# Fitting a minibinder to the UPF0473 protein stu1961

The target is the UPF0473 protein stu1961: MSHNHDHNHDHEVITLVDEQGNETLFEILLTIDGREEFGKNYVLLVPAGAEEDADGEIEIQAYSFTENEDGTEGDLQPIPEDSDAEWDMIEEVFNSFIDEN

The starting design is a 64-residue minibinder: RPPYEDRFDAENIEPLPFEVRQFKKDLVLVNKFLYRDDEGLWLVFVFERIKTGEYKPVLVKLPN

Computed backbone of the complex, before any changes:
Amino acid sequence: MSHNHDHNHDHEVITLVDEQGNETLFEILLTIDGREEFGKNYVLLVPAGAEEDADGEIEIQAYSFTENEDGTEGDLQPIPEDSDAEWDMIEEVFNSFIDEN
Amino acid sequence: RPPYEDRFDAENIEPLPFEVRQFKKDLVLVNKFLYRDDEGLWLVFVFERIKTGEYKPVLVKLPN
């Protein structure tokens, strides 16, 4: 990631590459430590520069990851759509953050 | 980082109202609290797994 202007220490960004090779930049909204419950961690992403739709909504994406043996973070993995417990957890955590007042 | 052991005593956790615990969910949020240690500030979410009654946490590190 390029740091051509002021660093924003409150936000991290990540690039995801789709099946067609298109790169999209996302901001990391929050990271969830789920190691005790699920054996993995999660990250919630919002597209960088995303515009709210007419209703003020933005699409949020969620992925899981684990730590590599050297302590670095592993690659992001999709969360299976039928993993009801993981999606229940993510929904509750995310709703808690958007309702933070 | 809060410890993973079962220090989350169920007697110290207020259950959410029944209507929030709809049987359609596998997990129900039963508590949420702040925890501070030498790594910083954490938001701790305690979930009950409906089929087993086990309480286990997930954690979010907050900015200091």

The site spans a target strand, Leu30 to Asp33, and neighboring helices. Its hydrophobic residues include Ile32, Phe38, Met89, Val93 and Phe97, with acidic Glu36, Glu37, Asp88 and Glu92 alongside. The binder meets this surface mainly with its third, fourth and fifth strands.

All structures and binding outcomes here are computed by a model, and none is measured. Each mutant is made from the baseline, the best design so far, and compared with it.

## 1. What does Lys56→Ser do?

Lys56→Ser gives stronger predicted binding and becomes the baseline. On the binder's fifth strand, lysine rests against target Glu37, and serine keeps that contact while adding a hydrogen bond. The short polar side chain may suit this spot better, even though binder Arg1 loses its salt bridge to target Asp33 and binder Tyr4 leaves target Glu36. Arg1 also escapes the like charge of target Arg35.

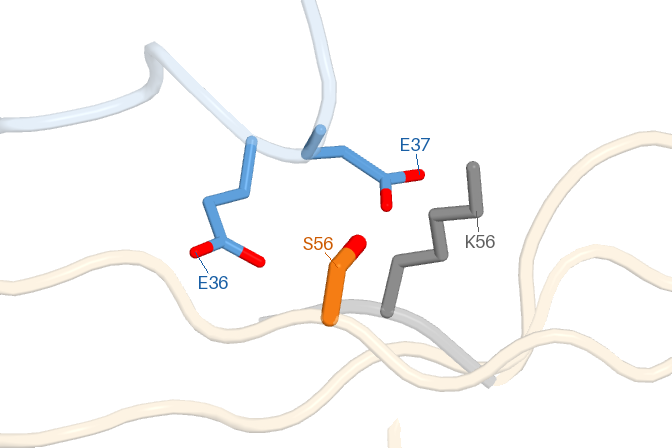
Lys56→Ser, with the old side chain in gray, the new one in orange, and target Glu36 and Glu37 in blue. Only one of the repeated predictions is pictured each time, with dashes for its possible hydrogen bonds; the description keeps to bonds found in a majority of the models.

## 2. How does Asp26→Met fare?

The Asp26→Met mutant ranks lower. Aspartate, on the binder's third strand, lies against target Ala85, and with methionine the model cannot place the binder reliably. That modest contact does not readily explain the loss.

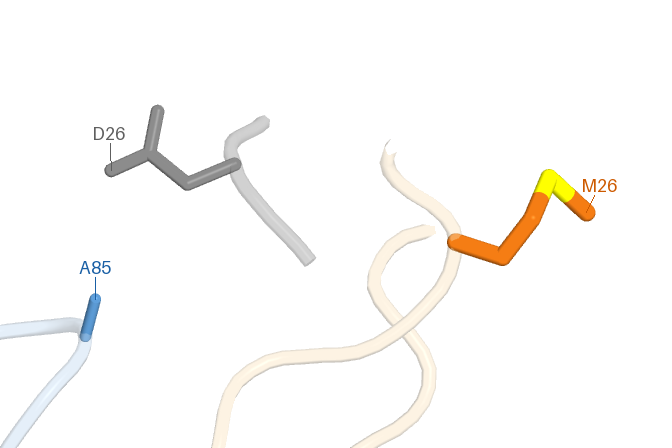
Asp26→Met near target Ala85, with the mutant laid onto the earlier pose.

## 3. What about Phe45→Tyr with Leu59→Lys?

Together, Phe45→Tyr and Leu59→Lys lower the predicted affinity. Binder Phe45, on the fourth strand, sits against target Glu92, Val93 and Ser96, while Leu59, on the fifth, shares a backbone hydrogen bond with target Asp33. The mutant's placement is uncertain. Burying tyrosine's hydroxyl could be costly, but either edit may be responsible.

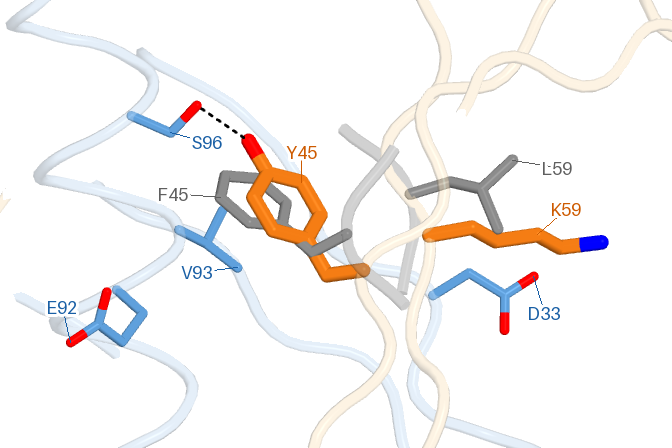
Phe45→Tyr and Leu59→Lys with target Asp33, Glu92, Val93 and Ser96.

## 4. What happens with Leu27→Lys?

Predicted binding is far weaker with Leu27→Lys. This third-strand leucine nestles against target Phe38 and Ala85, and no dependable complex emerges with lysine. A positive charge can look attractive on an acidic target, but these particular neighbors are nonpolar and probably prefer a hydrophobic partner.

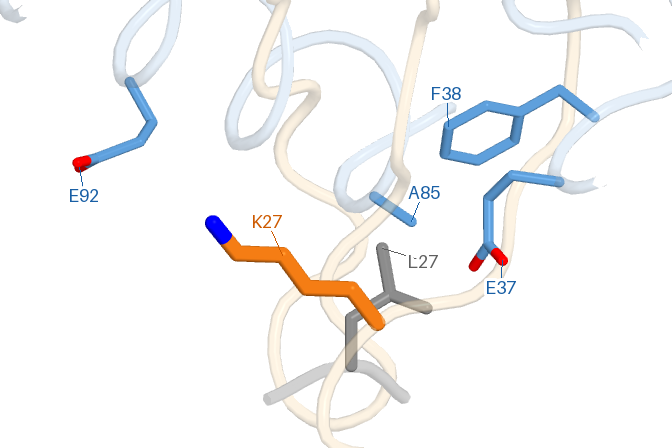
Leu27→Lys overlaid on the earlier pose, beside target Glu37, Phe38, Ala85 and Glu92.

## 5. How do Arg49→Tyr and Val58→Arg compare with the baseline?

The mutant carrying Arg49→Tyr and Val58→Arg comes out far behind in the prediction. In the baseline, fourth-strand Arg49 forms a salt bridge with target Glu37 and a hydrogen bond to its backbone. Fifth-strand Val58 touches target Ile32, Gly34 and Met89. The mutant has no clear docking position, perhaps because one edit removes a paired charge and the other puts a bulky charge in a nonpolar spot.

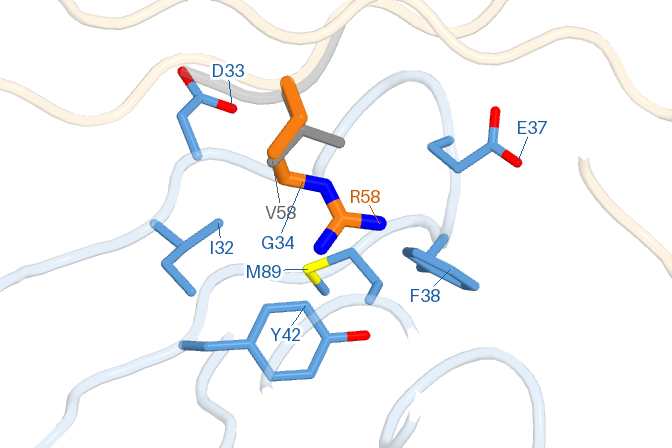
Val58→Arg on the earlier pose, among target residues including Ile32, Gly34, Phe38 and Met89.

## 6. And Arg49→Tyr with Val58→Ala?

Arg49→Tyr with Val58→Ala also ranks far lower, again without a reliable placement. Alanine adds neither bulk nor charge, but offers less surface to target Ile32 and Met89. Losing binder Arg49's salt bridge could explain both this result and the previous one, though neither mutant isolates that edit.

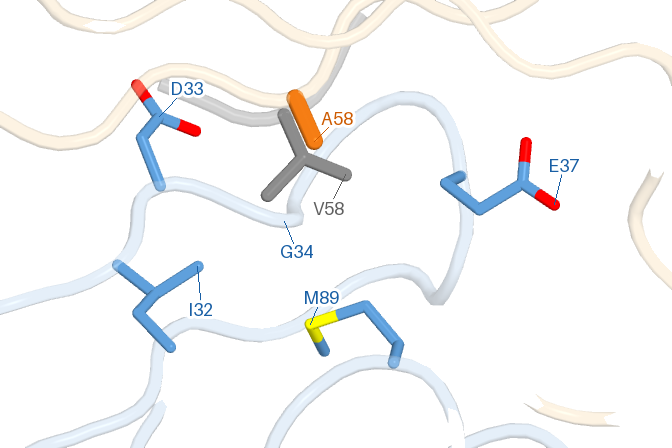
Val58→Ala on the earlier pose, with target Ile32, Asp33, Gly34, Glu37 and Met89.

## 7. What is the effect of Phe45→Asn?

Predicted affinity is much lower with Phe45→Asn. The binder's ring covers target Glu92, Val93 and Ser96 along a helix, whereas the asparagine mutant cannot be positioned with confidence. Because this edit comes alone, it suggests that a small polar group is a poor substitute for that broad hydrophobic surface.

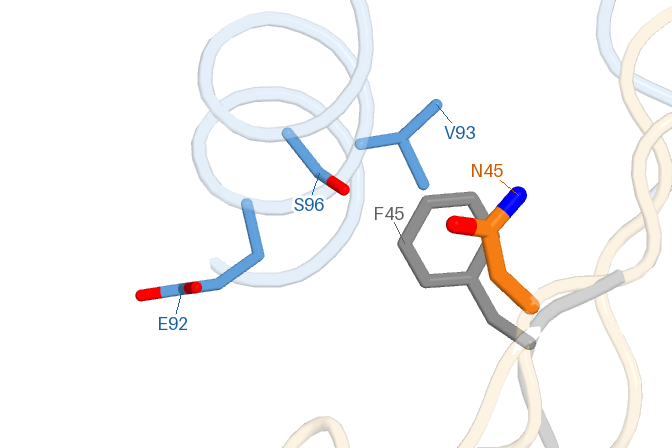
Phe45→Asn facing target Glu92, Val93 and Ser96.

## 8. Where do Val28→Ile and Ser56→Ala land?

Val28→Ile with Ser56→Ala ranks higher, and both edits enter the baseline. Binder position 28, on the third strand, has no consistent target contact before or after. Alanine at 56 gives up serine's hydrogen bond but touches target Glu36 as well as Glu37. The gain could reflect that fit or an effect of isoleucine within the binder's sheet.

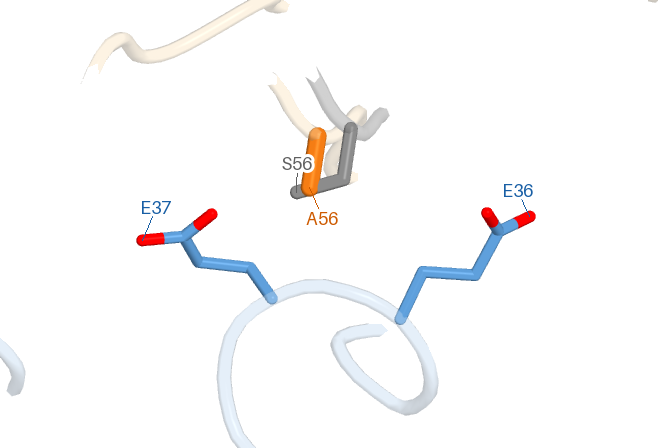
Ser56→Ala beside target Glu36 and Glu37.

## 9. What do Ala56→Tyr and Val60→Glu do together?

Ala56→Tyr plus Val60→Glu makes predicted binding far weaker. Binder Ala56 sits against target Glu36 and Glu37, and Val60, further along the same strand, meets target Ile32. The mutant's contacts are unresolved. Tyrosine may crowd its neighbors, or glutamate may be unwelcome against a hydrophobic patch on an acidic protein.

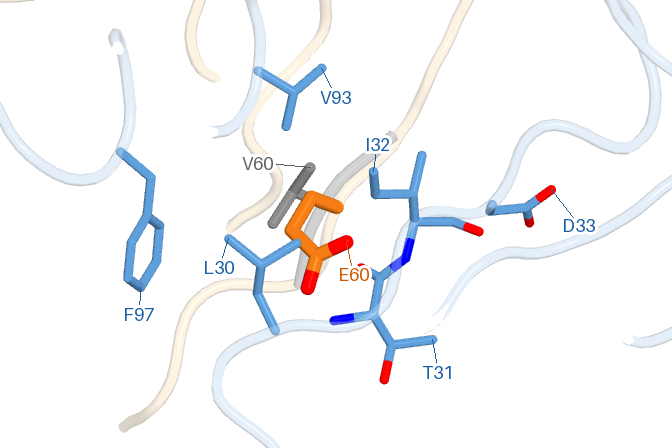
Val60→Glu laid onto the earlier pose, near target residues including Leu30, Ile32, Val93 and Phe97.

## 10. How does Leu29→Ile compare?

Leu29→Ile falls far behind in the prediction. The binder's third-strand leucine leans on target Glu92, and the isoleucine version finds no trustworthy arrangement. Isoleucine is the same size but branches closer to the backbone, so shape may matter here, although the contact alone does not explain so large a drop.

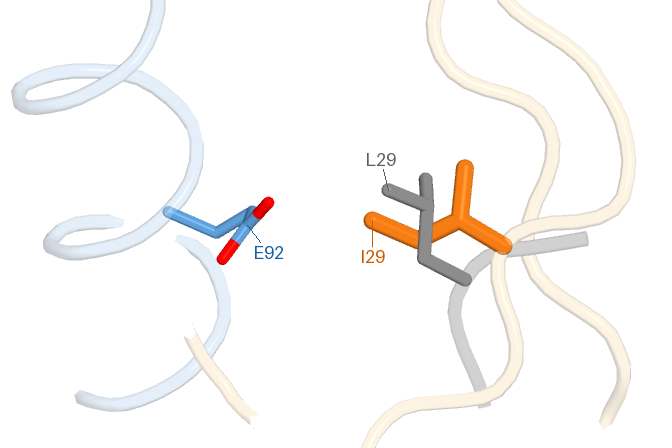
Leu29→Ile next to target Glu92.

## 11. What comes of Phe23→His with Lys32→Ile?

With Phe23→His and Lys32→Ile, the design ranks far lower. Second-strand Phe23 lies across target Asp88 and Glu92, and histidine trades this for a hydrogen bond to Asp88. Third-strand Lys32 hydrogen bonds to target Ser96 and forms a salt bridge with Glu100, while isoleucine only grazes Ser96.

The binder also shifts, bringing its Val60 against target Phe97 and breaking its Arg49's hydrogen bond to the backbone of target Glu37. The new contacts apparently do not repay the losses.

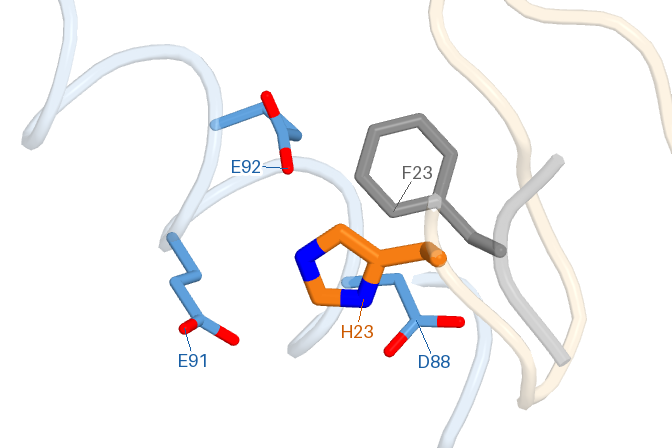
Phe23→His with target Asp88, Glu91 and Glu92.

## 12. What does Leu59→Gln do?

Leu59→Gln leaves predicted affinity about the same, so the baseline keeps leucine. The backbone hydrogen bond to target Asp33 survives, and glutamine also rests against that residue. A bond between backbones needs no particular side chain, which may explain the tolerance.

The pose moves, with binder Leu43 and Phe45 reaching target Phe97 and binder Phe47 reaching target Val93. In exchange, binder Arg21 loses its salt bridge to target Glu92, and binder Arg49 its hydrogen bond to target Glu37's backbone.

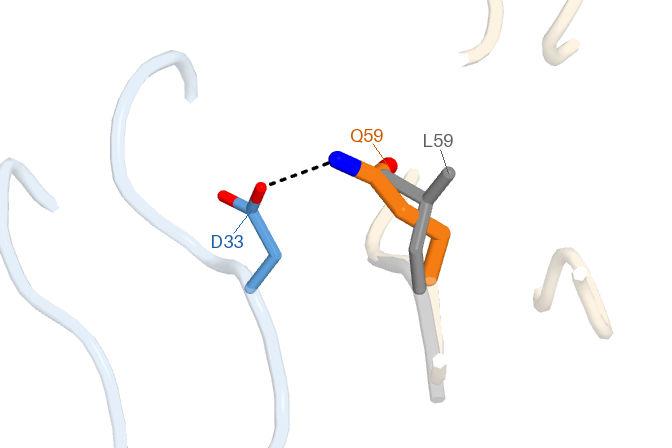
Leu59→Gln beside target Asp33.

## 13. What about Pro63→Arg?

Pro63→Arg gives much weaker predicted binding. This proline, in the binder's terminal loop, has no persistent target contact in the baseline, yet the mutant cannot be placed reliably. The contacts do not explain the result, though proline's rigidity might help hold the tail in shape.

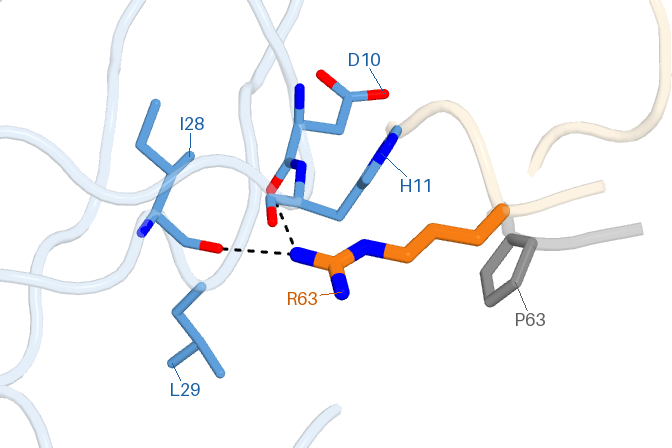
Pro63→Arg with target Asp10, His11, Ile28 and Leu29.

## 14. Where does Asp26→Thr rank?

Asp26→Thr ranks far lower than the baseline. Binder Asp26 touches target Ala85 and sits near the like charges of Asp84 and Asp88, so a neutral residue might be expected to help. Instead the docking becomes uncertain. Aspartate may support the binder's local conformation in a way these contacts do not show.

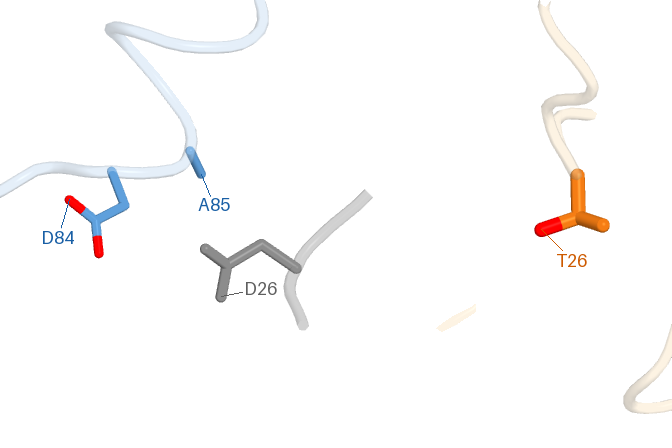
Asp26→Thr superimposed on the earlier pose, near target Asp84 and Ala85.

## 15. How do Phe23→Asn and Asp26→Phe fare?

Predicted affinity is far lower for Phe23→Asn with Asp26→Phe, and the model settles on no clear complex. The binder loses both the ring that lies on target Asp88 and Glu92 and the aspartate beside Ala85. This agrees with earlier losses involving these positions, without showing which edit costs more.

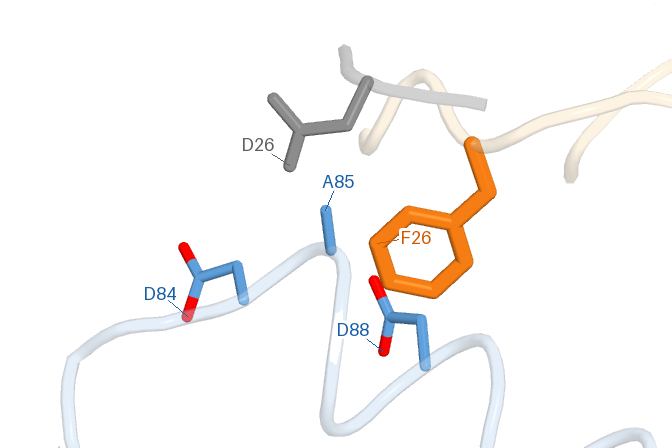
Asp26→Phe on the earlier pose, with target Asp84, Ala85 and Asp88.

## 16. What happens with Phe23→Lys and Lys32→Phe?

The swap of Phe23→Lys and Lys32→Phe comes out behind in the prediction. Neither new residue holds a regular contact, so binder position 23 lets go of target Asp88 and Glu92, and position 32 of Ser96 and Glu100. Binder Leu43 and Val60 gain contact with target Phe97, seemingly too little to compensate. Putting lysine near acids does not guarantee a salt bridge.

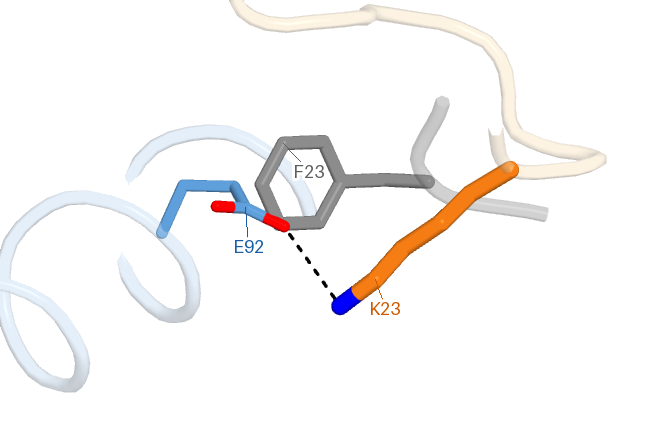
Phe23→Lys near target Glu92, with the old binder laid onto the new pose.

## 17. What is the effect of Lys24→Gly?

Predicted binding is stronger with Lys24→Gly, and the edit is kept. In this binder loop, lysine rests against target Asp88, whereas glycine hydrogen bonds to it through the backbone. Glycine's flexibility may let the region settle differently, as binder Phe23 now reaches target Met89 and binder Leu27 meets target Glu37 and Phe38. Meanwhile, binder Asp26 leaves target Ala85 and the like charge of Asp84, and binder Val58 loses touch with target Met89.

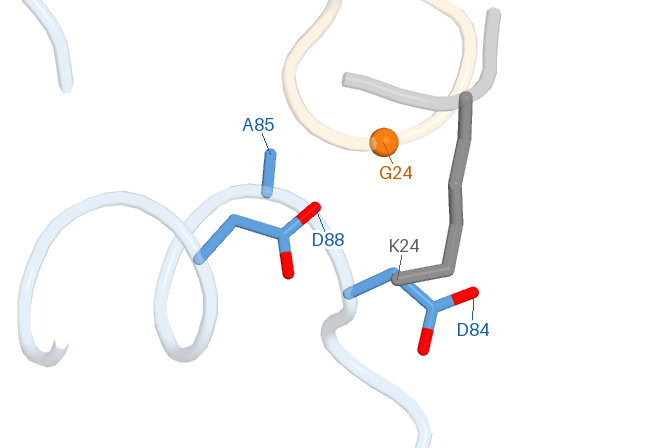
Lys24→Gly with target Asp84, Ala85 and Asp88, the old binder overlaid on the new pose.

## What does this target want from a binder?

The best design in the series is mutant 17: RPPYEDRFDAENIEPLPFEVRQFGKDLILVNKFLYRDDEGLWLVFVFERIKTGEYAPVLVKLPN

It differs from the start by Lys24→Gly, Val28→Ile and Lys56→Ala, ranks far higher, and has a confidently predicted interface.

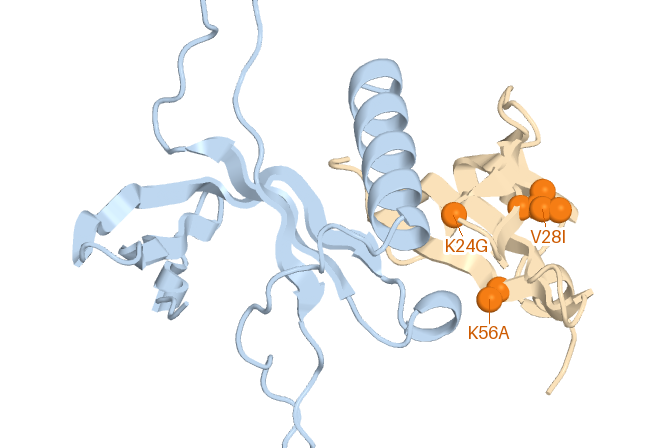
The final complex, with the target in pale blue, the binder in pale orange, and side chains that differ from the start as orange spheres.

The predictions favor a binder sheet with well-fitted hydrophobic side chains. Single edits make the clearest case for Leu27 against target Phe38 and Ala85, Leu29 against Glu92, and Phe45 across Glu92, Val93 and Ser96. Binder Phe23, Val58 and Val60 extend that surface, though their evidence comes only from paired edits.

Around it, the favored design pairs its Arg49 with target Glu37, and its Lys32 with target Glu92 and Ser96, although neither binder residue is tested alone. Small residues suit binder positions 24 and 56: glycine beside target Asp88, and serine or alanine beside Glu37. Binder position 59 holds target Asp33 through the backbone and accepts either leucine or glutamine.

The predictions argue against putting charged or small polar side chains on the hydrophobic face, and against assuming that a near match such as isoleucine at 29 is harmless. They also favor keeping binder Asp26 and Pro63, whose replacement costs more than their contacts would suggest.